# Mutating an antibody Fv against an Hpt domain-containing protein

The target is an Hpt domain-containing protein from Caproicibacterium.

Target sequence (residues unprefixed): MSKLTDLLNVYGADTIPTMERFLQDEEMYLDCLLSFSKDEGFQKLEAALQEKNFSAAFDDAHMLKGVAANLGLTPLYKTICVLVEALRTHDYANCDQQLHDIKIEKVRMEKIILQ

Starting Fv (heavy chain H: and light chain L:, each numbered sequentially): VH: DVQLQESGPSLVKPSQTLSLTCSVTGDSIRGFPWSWIRKFPGNRLEYMGYVLSPESTHYNPSLKSRISITRDTSKNQYYLDLNSVTTEDTATYYCANGVIQYWGQGTLVTVSA VL: DIVLTQSPATLSVTPGNSVSLSCRASQSISNRLHWYQQKSHESPRLLIKFVSELESGIPSRFSGSGSGTDFTLSINSVETEDFGMYFCQQSDSRNPTFGGGTKLEIK

Modelled complex:
Amino acid sequence: MSKLTDLLNVYGADTIPTMERFLQDEEMYLDCLLSFSKDEGFQKLEAALQEKNFSAAFDDAHMLKGVAANLGLTPLYKTICVLVEALRTHDYANCDQQLHDIKIEKVRMEKIILQ
Amino acid sequence: DVQLQESGPSLVKPSQTLSLTCSVTGDSIRGFPWSWIRKFPGNRLEYMGYVLSPESTHYNPSLKSRISITRDTSKNQYYLDLNSVTTEDTATYYCANGVIQYWGQGTLVTVSA
Amino acid sequence: DIVLTQSPATLSVTPGNSVSLSCRASQSISNRLHWYQQKSHESPRLLIKFVSELESGIPSRFSGSGSGTDFTLSINSVETEDFGMYFCQQSDSRNPTFGGGTKLEIK
């Protein structure tokens, strides 16, 4: 068990299938994770929701959901799914809280895995 | 199904820049690295490098001074630029995902005066 | 760079017979050795990952073995569609390298 896989397990990531997807290349996985943590899509999502541009917010959230799934970041993925499904069904009442939940979970992921 | 397709010129003059495009369908290129690999006459394969983001690339050390791999996520495409080519750069160029699992069909680029 | 030496360079076989192809690494690469097939006018296809794990859709007549520096691809009862080039590739370093290939041809 590597240090990375231990941290992924502590976080609650979908570790085994994810590392299989990356052919056990931990350096490549970390590069992808760092790139995701800095992804402009998080800022774009927040701006779109502030402008009440819910079509753009859906596109941004849906893209972030896909990357979180590829990286096996299950807890973060689930928070993004809540917002994506709310936007898909035009249920905008809780978007601010849903965005807040995403931001909190992203910080938790970063603190556990990226230290 | 992820599919990759190379496009670009089949003939490039020495000292010029070889520029190729890889179009990816079936998945977004965002959040995963994407590679270029070439096959020389005589069947020698050479890994060239990958792009993950504008700030995160990895290049074969033998090419590092001449290679640039970039991407455009809005077009779902990534690109190869190989500067200052010589006839020794004549090869079939393949795009491939970062773990070298899915390959494009390949495009022959001839470098000739 | 990690050098992968494949042997033989060419292997002539009658369909129905079994063959083994060798890949030797210049240093230990543990189990980070993969095999590709390339038929004429096609792109390479991943056959086996991590020495012995068959890629989805690859016939069970293909198998792999070895560790460290010495690796073998085996084809039990070669079929006509198996002729072509076979390459090994290591992923133990950030700069993947390929072997020089073995051409499998009809005898």

Every structure and binding outcome described here is a computational prediction, not a measurement.

## Step 1: H:L52R

H:L52, in CDR-H2, packs against D31, C32 and S35 on a target helix. With arginine, predicted binding is much weaker, and the parent sequence stays. The complex cannot be modelled with confidence. Although D31 offers an opposite charge, a long, charged side chain probably fits poorly against C32.

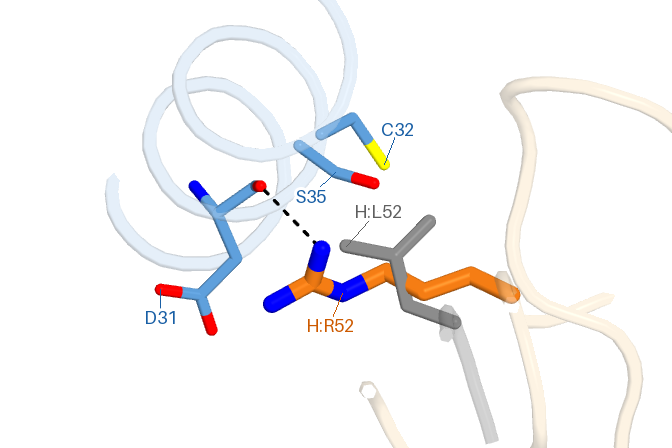
H:L52R beside D31, C32 and S35, with the old side chain gray, the new one orange and target residues blue. Each close-up shows one of several predicted models, with close polar atoms joined by dashes; a bond that most other predictions lack is treated as absent in the text.

## Step 2: L:R32K

L:R32, in CDR-L1, has no steady contact with the target. Lysine is predicted to be neutral and is not adopted. It preserves the positive charge and likewise forms no lasting contact.

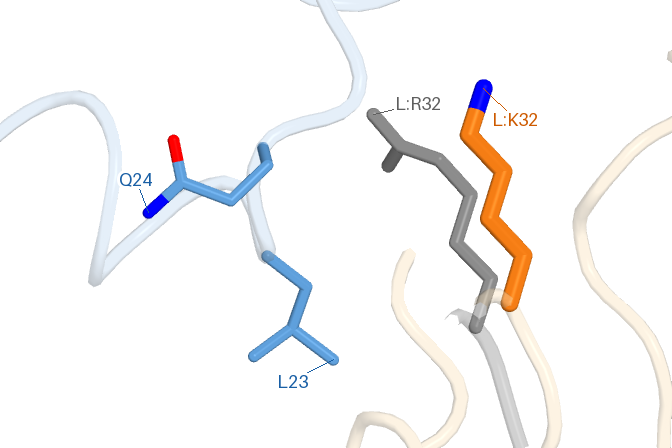
L:R32K with target residues L23 and Q24.

## Step 3: H:I100V

H:I100 lies in CDR-H3 without engaging the target. Predicted binding is about the same with valine, so isoleucine stays. Valine makes no steady contact either, and the missing carbon apparently matters little.

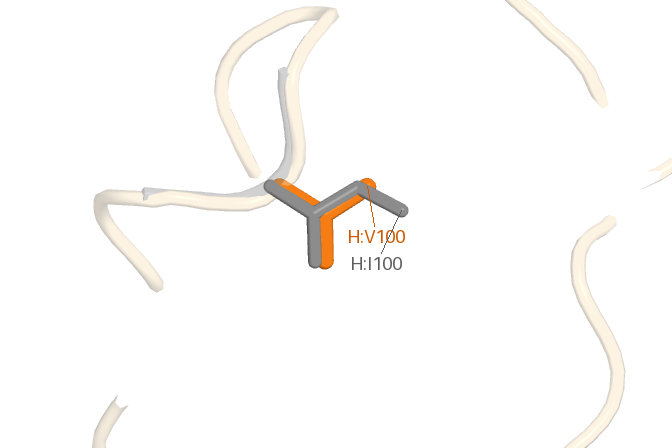
H:I100V, with no target residue close enough to draw.

## Step 4: L:D92N

L:D92, in CDR-L3, has no consistent partner on the target. The mutation leaves predicted binding essentially unchanged and is set aside. Asparagine also stays clear, suggesting that the interface does not depend on this charge.

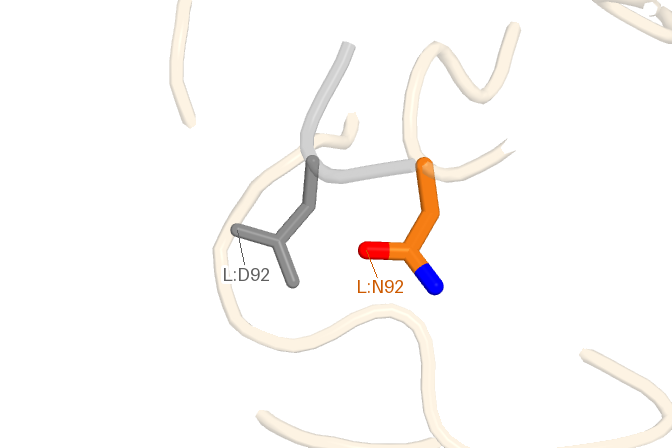
L:D92N, with no target residue in range.

## Step 5: H:Y50D/H:S53Y/H:G98A

In CDR-H2, H:Y50 grazes M28 and D31, and H:S53 brushes S35. H:G98, in CDR-H3, lightly touches M28. Together the mutations are predicted to be deleterious, and none is kept.

H:Y53 packs on S35 and D39 and hydrogen-bonds to D39, H:A98 packs on M28, and H:S56 gains a hydrogen bond to S35. However, H:D50 only skims M28, H:L52 loses its packing on D31, and the L:R94 salt bridge to E27 breaks. Placing an aspartate near D31 may be costly, but the three effects cannot be separated.

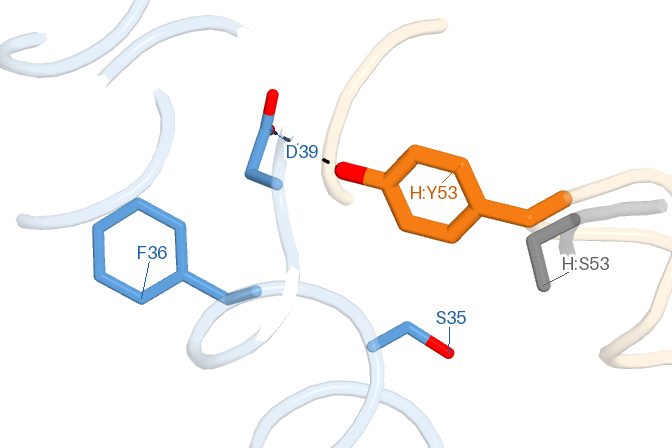
H:S53Y with target residues S35, F36 and D39.

## Step 6: L:V51A

L:V51, in CDR-L2, makes no sustained target contact. Alanine is predicted to be neutral, and the parent sequence is retained. The smaller side chain also leaves the target alone, so little seems to be at stake.

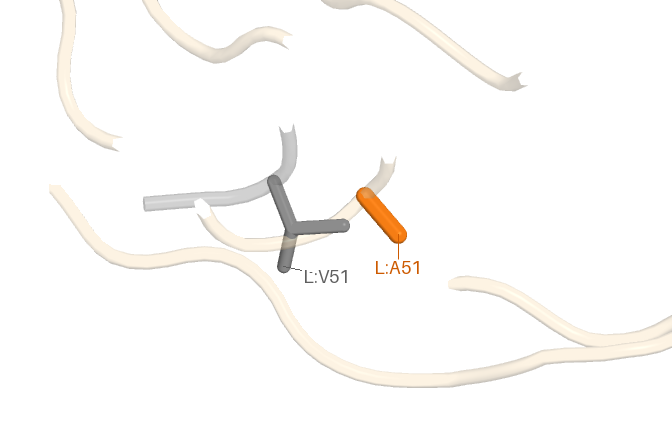
L:V51A, with no target residue near enough to show.

## Step 7: H:F32P

H:F32, in CDR-H1, packs against the target's F22. Proline is predicted to be strongly deleterious and is discarded. No reliable binding arrangement emerges. The mutation removes an aromatic contact and constrains the backbone just before H:P33, and either could disrupt the loop's fit.

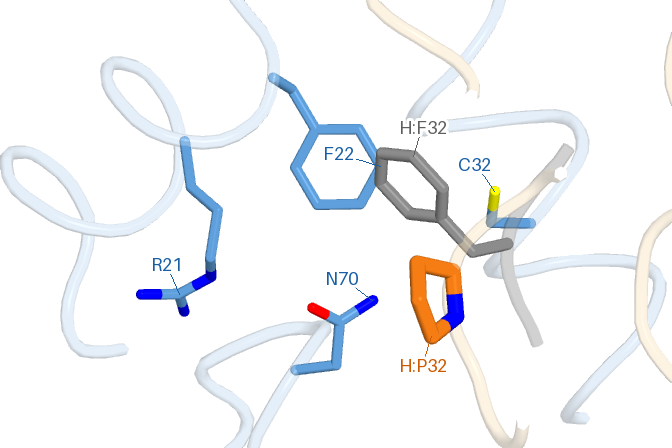
H:F32P with target residues R21, F22, C32 and N70.

## Step 8: H:V99W

H:V99, in CDR-H3, rests on F22 and L23. Predicted binding is weaker with tryptophan, so valine stays.

H:W99 packs on R21 and F22 and hydrogen-bonds to the R21 backbone, but gives up L23. H:F32 shifts from F22 to V67 and N70, while H:R30 comes near the like-charged K44. The bulky ring seems to win its contacts by displacing a neighbor.

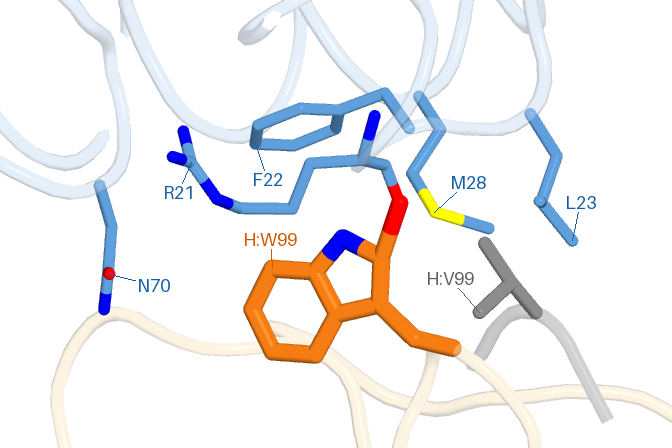
H:V99W with target residues R21, F22, L23, M28 and N70.

## Step 9: H:V99T

Threonine now replaces the same valine on F22 and L23. Predicted binding hardly moves, and the mutation is not carried forward. H:T99 keeps both contacts, and H:Q101 joins in against L23. Threonine is polar but shaped like valine, so size appears to matter more here than strict hydrophobicity.

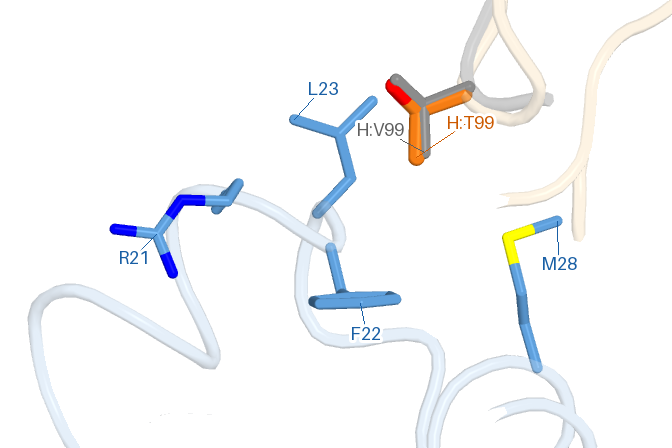
H:V99T with target residues R21, F22, L23 and M28.

## Step 10: H:L52F/L:R32K/L:V51A

H:L52 packs on D31, C32 and S35, whereas L:R32 and L:V51 have no steady target contacts. With all three mutated, predicted binding is stronger, and this becomes the parent sequence.

H:F52 packs on C32 and S35, L:K32 brushes Q24, and L:A51 stays out of contact. In CDR-H1, the H:G31 backbone gains a hydrogen bond to N70, H:F32 reaches R21, and H:P33 reaches F22. An uncharged ring plausibly suits the helix surface. Both light-chain mutations are predicted to be neutral alone, but H:L52F is untested alone, so the gain belongs to the combination.

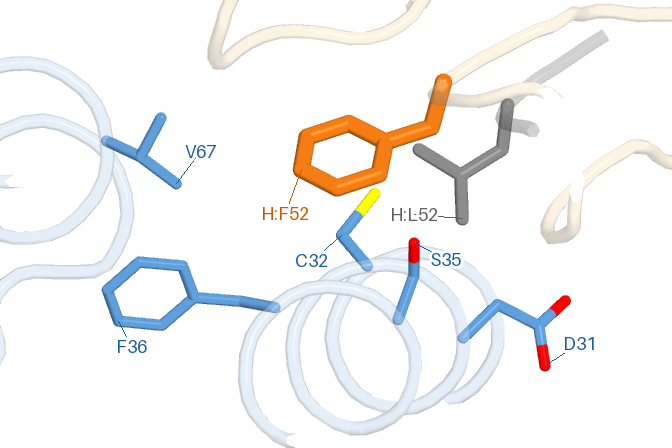
H:L52F with target residues D31, C32, S35, F36 and V67.

## Step 11: H:P33V

H:P33, in CDR-H1, now sits against F22, M28 and C32. Valine makes predicted binding much weaker and is rejected. It keeps only M28, and neighboring H:F32 loses both R21 and F22. Proline's ring may hold the loop in the shape that lets both residues pack.

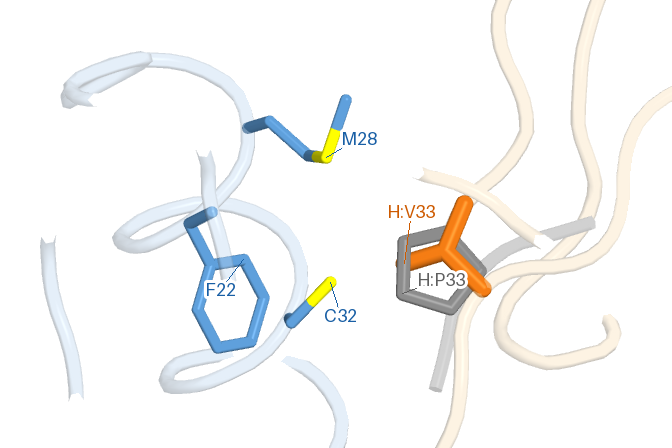
H:P33V with target residues F22, M28 and C32.

## Step 12: H:P33M

Methionine takes the place of the proline that contacts F22, M28 and C32. This is predicted to be strongly deleterious, so proline remains.

H:M33 retains all three contacts, though H:Y50 loses a hydrogen bond to D31. That hardly explains so large a drop. Taken with valine, the result suggests that the site needs proline's compact rigidity as well as its nonpolar surface.

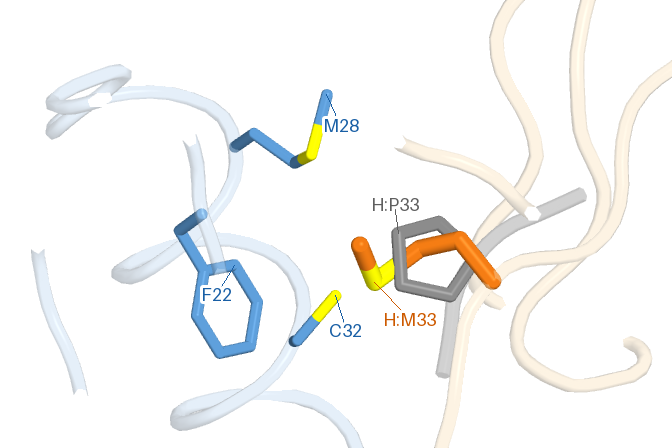
H:P33M with target residues F22, M28 and C32.

## Step 13: L:P96S

L:P96, in CDR-L3, has no steady target contact. Serine is predicted to be beneficial and enters the parent sequence.

L:S96 does not engage the target either, but other residues do. L:K32 hydrogen-bonds to the Q24 backbone, L:S91 hydrogen-bonds to the L23 backbone, and L:F50 gains packing on E20. The L:R94 salt bridge to E27 is lost. Removing proline may let the light chain settle more closely against the target loop.

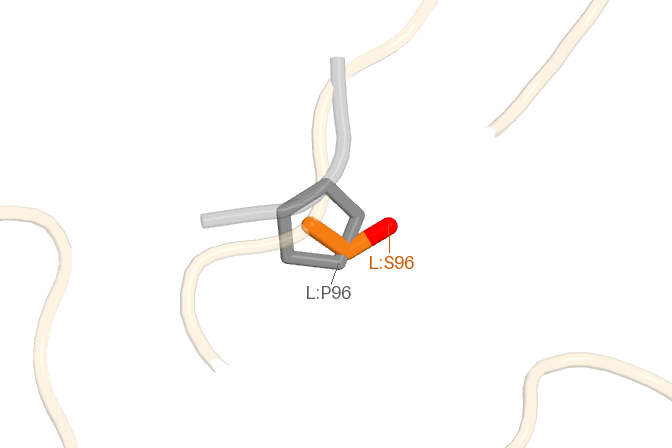
L:P96S, with no target residue close enough to draw.

## Step 14: L:F50D

L:F50, in CDR-L2, covers E20, L23 and Q24. Predicted binding is far weaker with aspartate, and phenylalanine is kept. L:D50 only grazes L23 and Q24, and the return of the L:R94 salt bridge to E27 does not compensate. The likely costs are lost packing and a negative charge near E20.

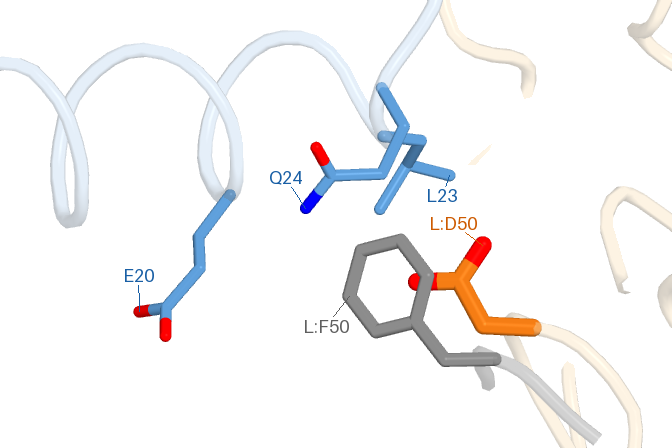
L:F50D with target residues E20, L23 and Q24.

## Step 15: L:S91D

L:S91, in CDR-L3, hydrogen-bonds to the backbone of L23. The mutation is predicted to be highly deleterious, leaving the parent sequence unchanged.

L:D91 makes only a glancing contact with L23, and L:F50 loses E20. L:R94 trades a backbone hydrogen bond to E27 for a salt bridge, and H:R30 gains packing on V67. Unlike serine, a charged aspartate cannot donate a hydrogen bond to a backbone carbonyl, and nearby D25 may repel it.

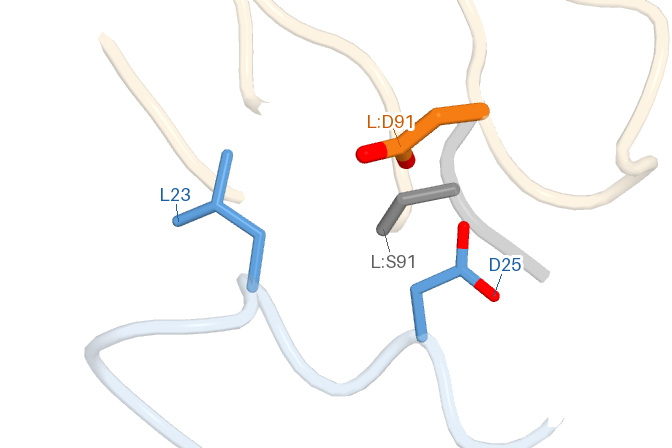
L:S91D with target residues L23 and D25.

## Step 16: H:G31L

H:G31, in CDR-H1, hydrogen-bonds to N70 through its backbone. With leucine, predicted binding is stronger, and the mutation is adopted. H:L31 preserves that bond and adds packing on M63 and G66. Since G66 has no side chain, it probably leaves room on the helix for leucine to fill.

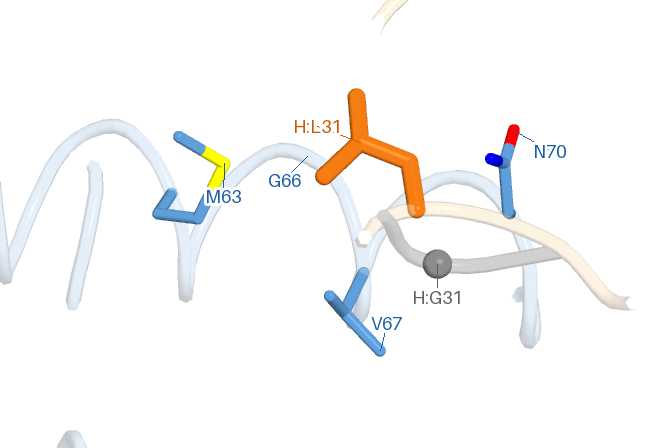
H:G31L with target residues M63, G66, V67 and N70.

## The resulting design

The best design carries H:G31L/H:L52F/L:R32K/L:V51A/L:P96S. Its predicted binding is much stronger than that of the starting Fv, and its interface is modelled with confidence.

Final sequence: VH: DVQLQESGPSLVKPSQTLSLTCSVTGDSIRLFPWSWIRKFPGNRLEYMGYVFSPESTHYNPSLKSRISITRDTSKNQYYLDLNSVTTEDTATYYCANGVIQYWGQGTLVTVSA VL: DIVLTQSPATLSVTPGNSVSLSCRASQSISNKLHWYQQKSHESPRLLIKFASELESGIPSRFSGSGSGTDFTLSINSVETEDFGMYFCQQSDSRNSTFGGGTKLEIK

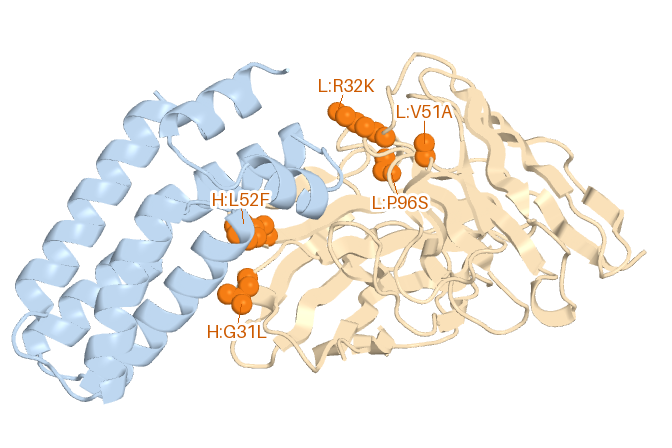
The final complex, with the target pale blue, the binder pale orange and side chains that differ from the start as orange spheres.

## What this target wants from a binder

The predictions favor close, largely nonpolar packing around F22, L23, M28 and C32. That means an aromatic ring at H:32, proline at H:33, a compact valine or threonine at H:99, and an uncharged, hydrophobic side chain such as phenylalanine at H:52. Leucine at H:31 extends the packing to M63 and G66.

On the light chain, they favor phenylalanine at L:50 over E20, L23 and Q24, with the hydrogen-bond donors L:S91 and L:K32 facing the target loop's backbone. Serine at L:96 appears to help indirectly. Salt bridges from H:R30 to D39 and L:R94 to D31 complete the modelled interface, along with hydrogen bonds from CDR-H2 to D31 and S35.

The predictions disfavor aspartate at L:50 or L:91, arginine at H:52, proline at H:32, tryptophan at H:99, and valine or methionine at H:33. Conservative mutations at positions out of contact do little alone, and new contacts are a poor bargain when they displace the central packing.